The target is a DUF6876 domain-containing protein from Cyanobacteriota.

Target sequence: MELTQVDIDQCTRTQKTYVHRLGIAETYAHRVGITEIHYTEGVHLVATKGKAFWLLAAILSYQNSPVIKQTELKDFQLWELNVSENKTAVLTCRIDDDLPPLISQKIAITDFPLPYLRLIYFSDVLRLFSECK

Starting nanobody, numbered sequentially along its chain: EVQLVESGGGLVQPGGSLRLSCAASDYSSSIILMGWYRQAPGKGREFVAAILISGTTYYADSVKGRFTISRDNSKNTVYLQMNSLRAEDTAVYYCAAKDRSRPGAAYWGQGTQVTVSS

Co-folded model of the target and the binder:
Amino acid sequence: MELTQVDIDQCTRTQKTYVHRLGIAETYAHRVGITEIHYTEGVHLVATKGKAFWLLAAILSYQNSPVIKQTELKDFQLWELNVSENKTAVLTCRIDDDLPPLISQKIAITDFPLPYLRLIYFSDVLRLFSECK
Amino acid sequence: EVQLVESGGGLVQPGGSLRLSCAASDYSSSIILMGWYRQAPGKGREFVAAILISGTTYYADSVKGRFTISRDNSKNTVYLQMNSLRAEDTAVYYCAAKDRSRPGAAYWGQGTQVTVSS
């Protein structure tokens, strides 16, 4: 079954977290620093039904970068995926809704089934916005 | 819980200056920014300026070069120096604090009126 916005909106709390890790080659390249990202059951739903483990990998790939480590992003990250009708997308990360993004990555093509996804990373767990009240 | 109290609003002529203050009580280490927003009658609340824990500042394009946000950490107070005021700056100005434990939400002060009229 394909991921829907109703599926996301019903994710309000989770007791269980999951982990996504770098592969062996990637782990060797990142011997120091962050090699895994923990995430909620709601994010797991998005990754599985939305075929979006690539998104988790993309977010993880930034965690050792200077833009995250040397700014307030190290403490709080607002991630947004905006998908256009032509299946291009933009992945952004910012400190706050009212501030410009510090990360903006164009994605040439994705089959992610929704036009918009918002994730929040803080306290070492990636969450859906609906899970943060 | 953070409580914010604004002061310094008033009536001023175009081209004049005002300095707004926002005193914070019960300041928490989880606060990631403090800032100023404003709301003119019949309009939505709009971003004016923010200062991050690092001291980095951001400004709306409409106020760049005229307004300066600053912070005195010894008093948990944020200031907005408003110079070269224009009629379109007339609004209620709100202090805001954003807390990483409450994503998407903000603590708000009560507001202070700024009126620019000739």

All structures and binding outcomes here are computed predictions, not laboratory measurements.

## Trial 1: positions 33 and 52

Q: Which way does predicted binding move with Leu33Thr in CDR1 and Leu52Phe in CDR2?

A: Downward. Leu33 rests against the target's Asp96, while the shorter threonine finds no steady partner. Phe52 keeps leucine's contact with the target's Glu72 and adds Ile95 and Leu99. However, the binder's Ser54 loses its backbone hydrogen bond to Glu72, though Thr56 gains a hydrogen bond there. The ring may disturb its neighbours, but the two effects cannot be separated. The starting design remains the current lead.

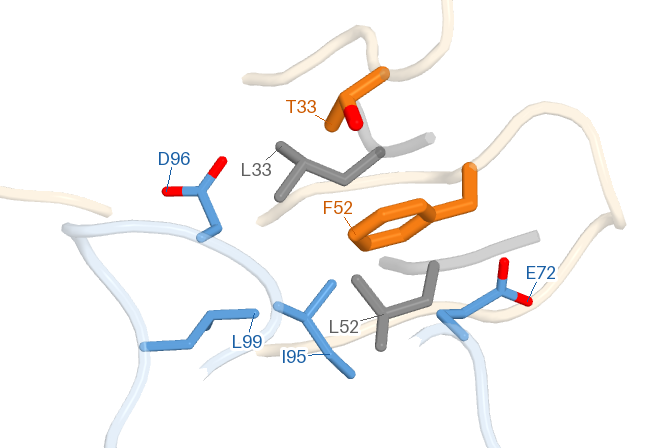
Leu33Thr and Leu52Phe near the target's Glu72, Ile95, Asp96 and Leu99, with old side chains gray, new ones orange and target residues blue. Throughout, dashed lines are the polar contacts of just the one model drawn; a bond that most other predictions lack is treated as absent in the text.

## Trial 2: positions 58 and 100

Q: Is the binder predicted to be weaker or stronger with Tyr58Trp in CDR2 and Arg100Asn in CDR3?

A: Weaker. Like tyrosine, Trp58 covers the target's Leu99 and Pro100, and it also reaches Leu102. Asn100 touches the target's Asp75 instead of Phe76. Meanwhile, the binder's Lys98 loses its salt bridge to the target's Asp98, which may outweigh the added packing. Neither replacement is kept.

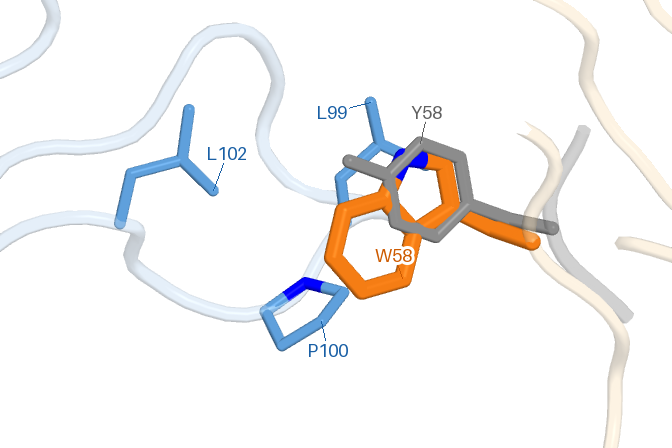
Tyr58Trp beside the target's Leu99, Pro100 and Leu102.

## Trial 3: positions 50 and 100

Q: How would binding shift with Ala50Phe in CDR2 and Arg100Phe in CDR3?

A: It would likely weaken sharply, and no reliable complex is predicted. Ala50 only grazes the target's Leu99, while Arg100 lies against Phe76. A ring might crowd the space that alanine occupies, but either replacement could be responsible. Both are dropped.

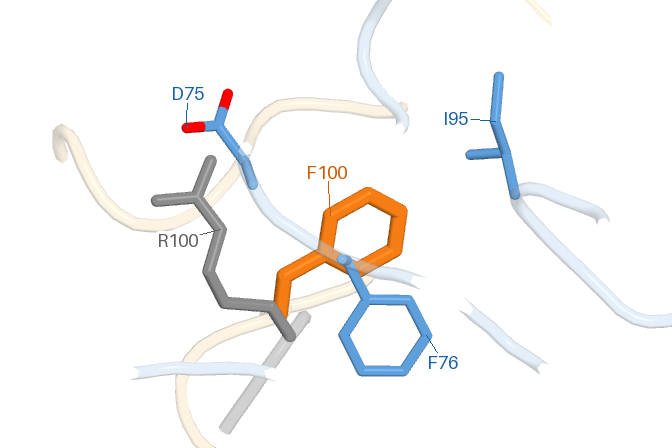
Arg100Phe near the target's Asp75, Phe76 and Ile95.

## Trial 4: positions 58 and 103

Q: Do Tyr58Leu and, in CDR3, Pro103Phe enhance predicted binding?

A: Yes, they do. Leu58 keeps tyrosine's contacts with the target's Leu99 and Pro100 and adds Leu102, a sensible match of hydrophobic surfaces. Pro103 touches the target's Phe76, Ile120, Phe122 and Cys132, whereas Phe103 retains only Phe76. The binder shifts, moving its framework Phe47 off the target's Asp98 and onto Pro100. The contacts do not reveal which replacement helps, and the pair becomes the current lead.

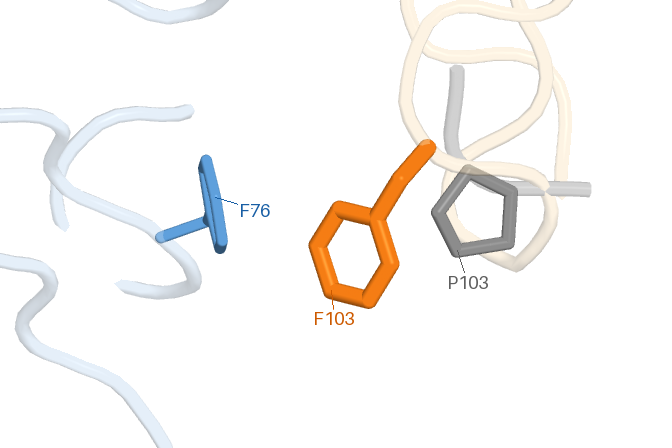
Pro103Phe beside the target's Phe76, with the old binder laid onto the new pose.

## Trial 5: positions 32 and 58

Q: True or false: Ile32Asn in CDR1, with Leu58Val, would outperform the current lead?

A: False, the two are predicted to roughly tie. Ile32 leans on the target's Glu72, while asparagine merely brushes Glu72, Phe76 and Ile95. The shorter Val58 holds the target's Leu99 but releases Pro100 and Leu102. As the pose shifts, the binder's Leu33 and Lys98 settle against the target's Asp96, perhaps compensating. The current lead stays.

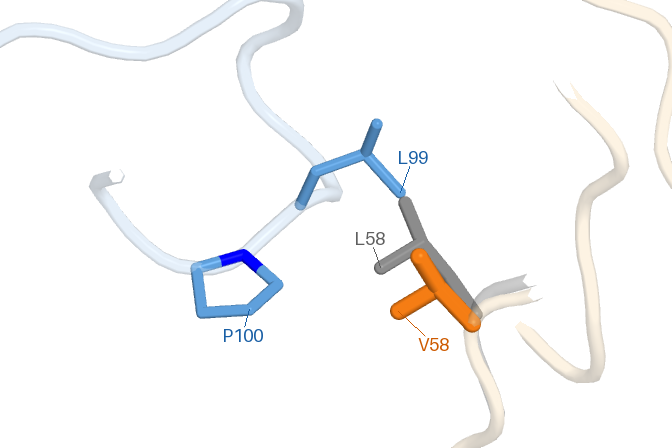
Leu58Val near the target's Leu99 and Pro100, with the old binder laid onto the new pose.

## Trial 6: positions 52 and 98

Q: In which direction do Leu52Val and, in CDR3, Lys98Arg move predicted binding?

A: Steeply downward, with no dependable pose. In the current lead, Leu52 contacts the target's Glu72 and Ile95, and Lys98 forms salt bridges with Asp96 and Asp98. Valine may lack the reach, or arginine's broader tip may fit poorly despite its positive charge. Both replacements are discarded.

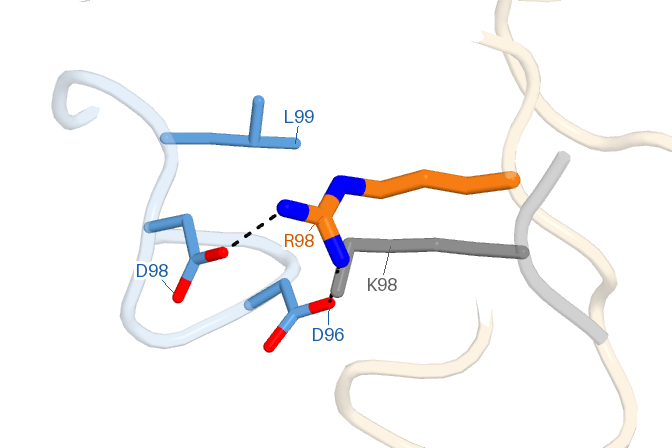
Lys98Arg near the target's Asp96, Asp98 and Leu99.

## Trial 7: position 100

Q: Weaker or stronger: the modelled binder with Arg100Ala?

A: Weaker. In the current lead, Arg100 forms a salt bridge with the target's Asp75. Alanine has no charge and makes no lasting contact here, so the lost bridge probably goes uncompensated in this pose. Arginine stays.

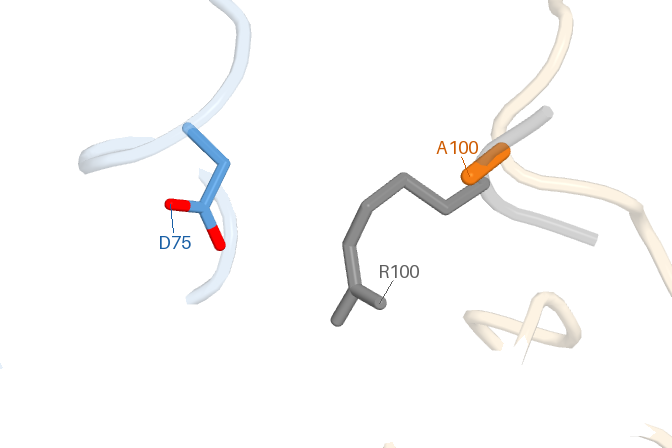
Arg100Ala beside the target's Asp75.

## Trial 8: position 58

Q: What would happen to binding if the binder took on Leu58Lys?

A: It would likely weaken. Lysine retains the target's Leu99 but gives up Pro100 and Leu102. The pose shifts, and the binder's Ile53 loses its backbone hydrogen bond to the target's Glu72. Valine gave up the same packing in a variant that tied, so placing a charge on this hydrophobic patch may be the real cost. Leucine stays.

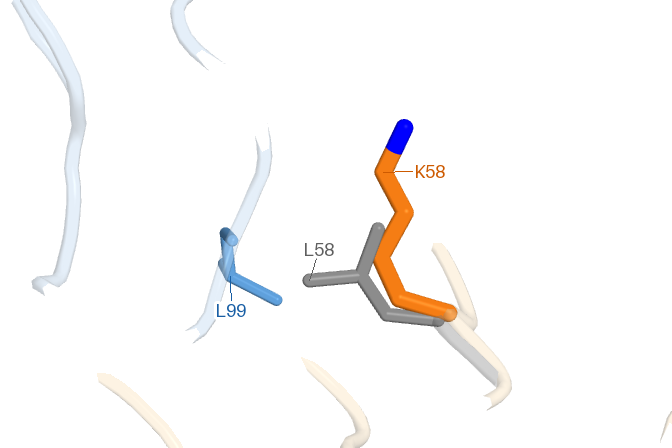
Leu58Lys near the target's Leu99, with the old binder laid onto the new pose.

## Trial 9: positions 33 and 52

Q: Does combining Leu33Lys with Leu52His enhance predicted binding?

A: No, it greatly reduces it, and the model cannot place the binder with confidence. In the current lead, Leu33 sits against the target's Leu99, and Leu52 against Glu72 and Ile95. Both replacements put polar groups beside hydrophobic side chains, a plausible cost, though their shares are unknown. Neither is kept.

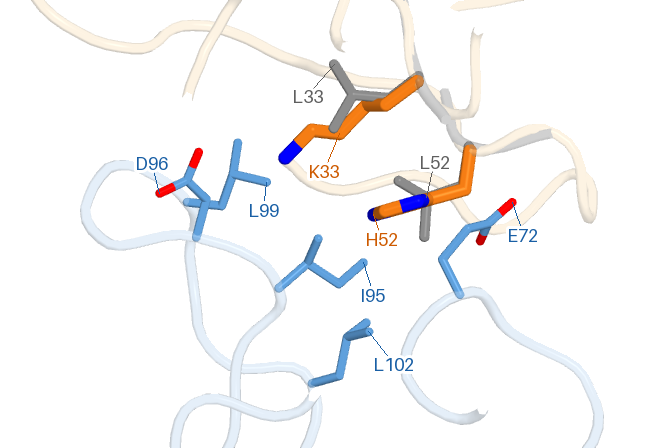
Leu33Lys and Leu52His near the target's Glu72, Ile95, Asp96, Leu99 and Leu102, with the variant laid onto the earlier design's pose.

## Trial 10: positions 33 and 54

Q: True or false: Leu33Gln, with Ser54Asp in CDR2, would beat the current lead?

A: False, it is predicted to fall far behind, without a trustworthy pose. Ser54 hydrogen-bonds to the target's Glu72 through both backbone and side chain, and aspartate would probably repel that glutamate. Glutamine also replaces the leucine touching the target's Leu99, so the charge cannot take all the blame. Both are dropped.

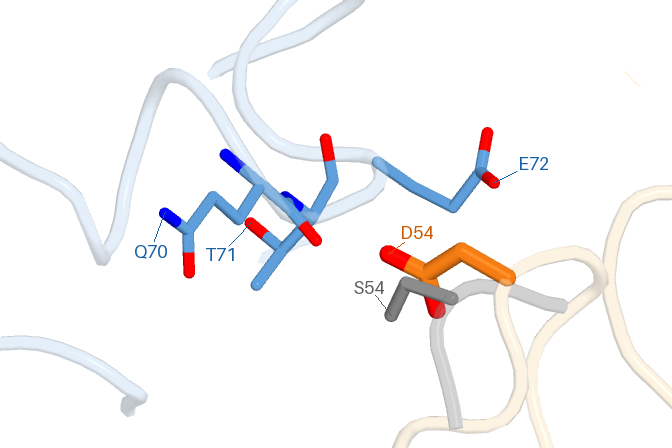
Ser54Asp near the target's Gln70, Thr71 and Glu72.

## Trial 11: position 98

Q: Which way does Lys98Leu send predicted binding?

A: Far downward, leaving no convincing complex. Leucine cannot replace lysine's salt bridges to the target's Asp96 and Asp98. This lone replacement suggests that pairing with the acidic loop is central to the interface. Lysine stays.

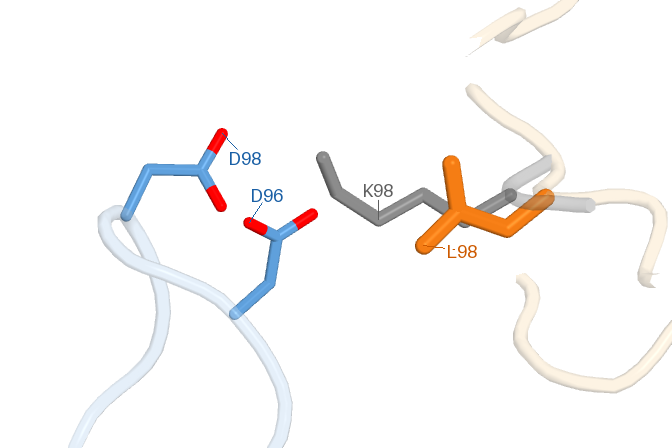
Lys98Leu near the target's Asp96 and Asp98, with the variant laid onto the earlier design's pose.

## Trial 12: position 52

Q: Is predicted binding weaker or stronger with Leu52Phe alone?

A: Much weaker. The ring keeps the target's Glu72 and Ile95 and adds Leu99. Yet the binder's Ile53 backbone and Ser54 side chain lose their hydrogen bonds to Glu72, and Leu58 comes off Leu99. As in trial 1, the extra bulk appears to displace useful neighbours. Leucine stays.

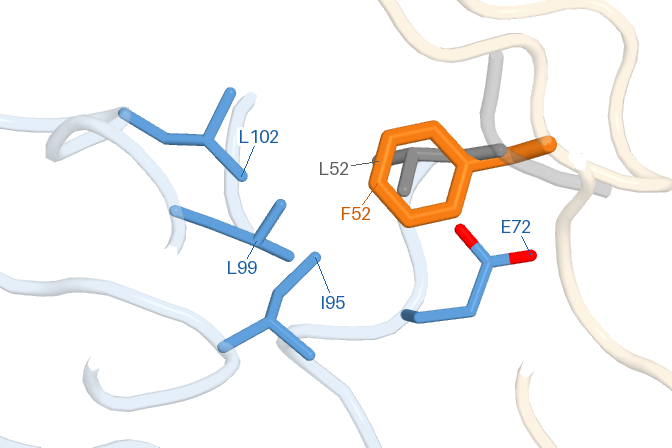
Leu52Phe among the target's Glu72, Ile95, Leu99 and Leu102.

## Trial 13: positions 53 and 58

Q: How would binding respond to Ile53Lys and Leu58Tyr, both in CDR2?

A: It would probably strengthen. Ile53 makes a backbone hydrogen bond to the target's Glu72, while lysine only skims that residue, although their opposite charges may attract. The restored Tyr58 covers the target's Leu99 and Pro100 but not Leu102. The pose shifts, bringing the binder's Ile32, Leu33 and Phe47 against the target's Phe76, Asp96 and Asp98, respectively. Neither replacement can be credited alone, and both enter the current lead.

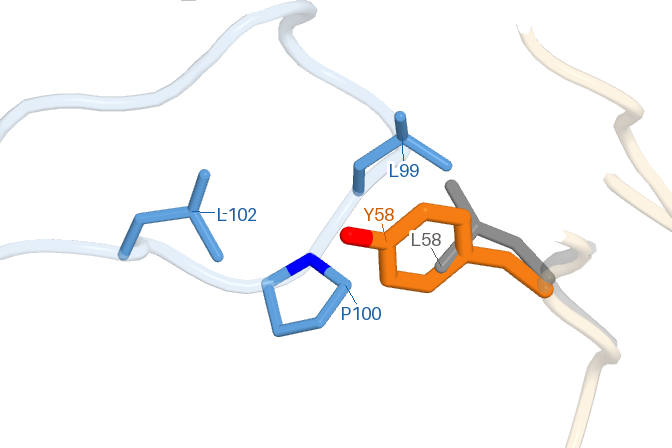
Leu58Tyr beside the target's Leu99, Pro100 and Leu102, with the old binder laid onto the new pose.

## Trial 14: position 100

Q: Does Arg100Ala enhance predicted binding in this new setting?

A: Yes, it does. Here Arg100 lies against the target's Asp75, Phe76 and Phe122 without a salt bridge. Alanine keeps both phenylalanine contacts, and the binder's Ser101 now reaches Phe122 too. Unlike in trial 7, there is no bridge to lose, and a small side chain may let the loop nestle against the rings. Ala100 joins the current lead.

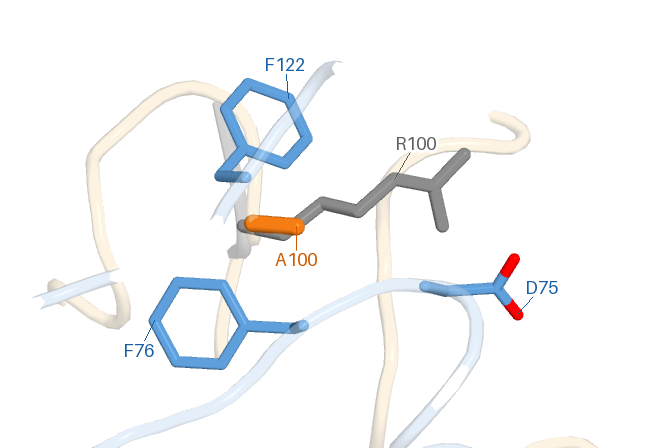
Arg100Ala near the target's Asp75, Phe76 and Phe122.

## Trial 15: positions 33 and 53

Q: True or false: Leu33Lys with Lys53His would outperform the current lead?

A: False, it is predicted to do far worse. Lys33 keeps leucine's contact with the target's Asp96, adds Leu99 and forms salt bridges with Asp96 and Asp98. But the binder's Lys98 loses its bridge to Asp98, so the lysines may be competing. Lys53 by now packs against the target's Glu72 and hydrogen-bonds to it through the backbone, and histidine keeps only the bond. Either replacement could contribute, and neither is kept.

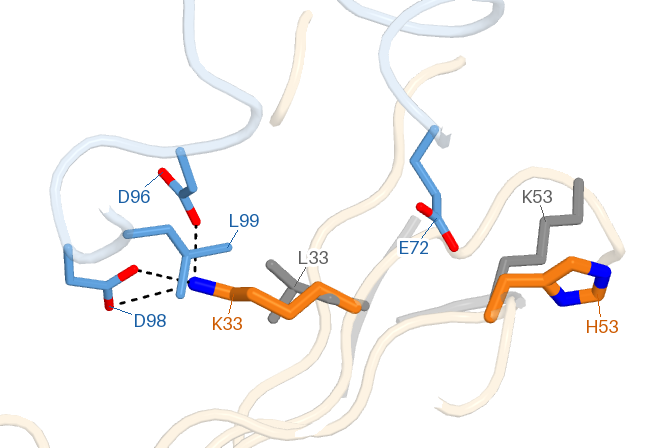
Leu33Lys and Lys53His near the target's Glu72, Asp96, Asp98 and Leu99.

## The resulting design

The best design is that of trial 14, carrying Ile53Lys, Arg100Ala and Pro103Phe. It is predicted to bind far better than the start, with a confidently modelled interface.

Final sequence: EVQLVESGGGLVQPGGSLRLSCAASDYSSSIILMGWYRQAPGKGREFVAAILKSGTTYYADSVKGRFTISRDNSKNTVYLQMNSLRAEDTAVYYCAAKDASRFGAAYWGQGTQVTVSS

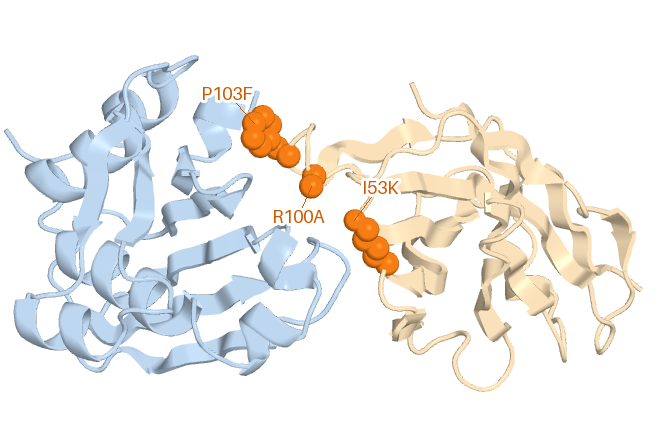
The whole final complex, with the target pale blue, the binder pale orange and side chains that differ from the start as orange spheres.

## What this target wants

At the target's acidic loop, the predictions favor Lys98 bridging Asp96 and Asp98, supported by Leu33 against Asp96 and the framework's Tyr37 and Phe47 against Asp98. Every variant altering Lys98 or Leu33 fares worse, though only Lys98Leu is tried alone.

Around the target's Glu72, they favor a medium-sized Leu52, Lys53 and a hydrogen-bonding Ser54. The target's Leu99 and Pro100 suit an uncharged packing side chain at binder position 58, such as tyrosine or leucine.

On the target's aromatic patch, they favor hydrophobic contact: Ile32 meets Phe76, Ala100 meets Phe76 and Phe122, and Phe103 ends up against Ile120, Phe122, Arg127 and Cys132. Alanine's advantage depends on the surrounding design.

The predictions argue against phenylalanine at binder position 52, lysine at 58 and loss of the charge at 98. Less certainly, they discourage a ring at 50, an acid at 54 and a second lysine at 33. Added contacts tend not to pay when they cost the existing bonds to the target's Glu72 or Asp98.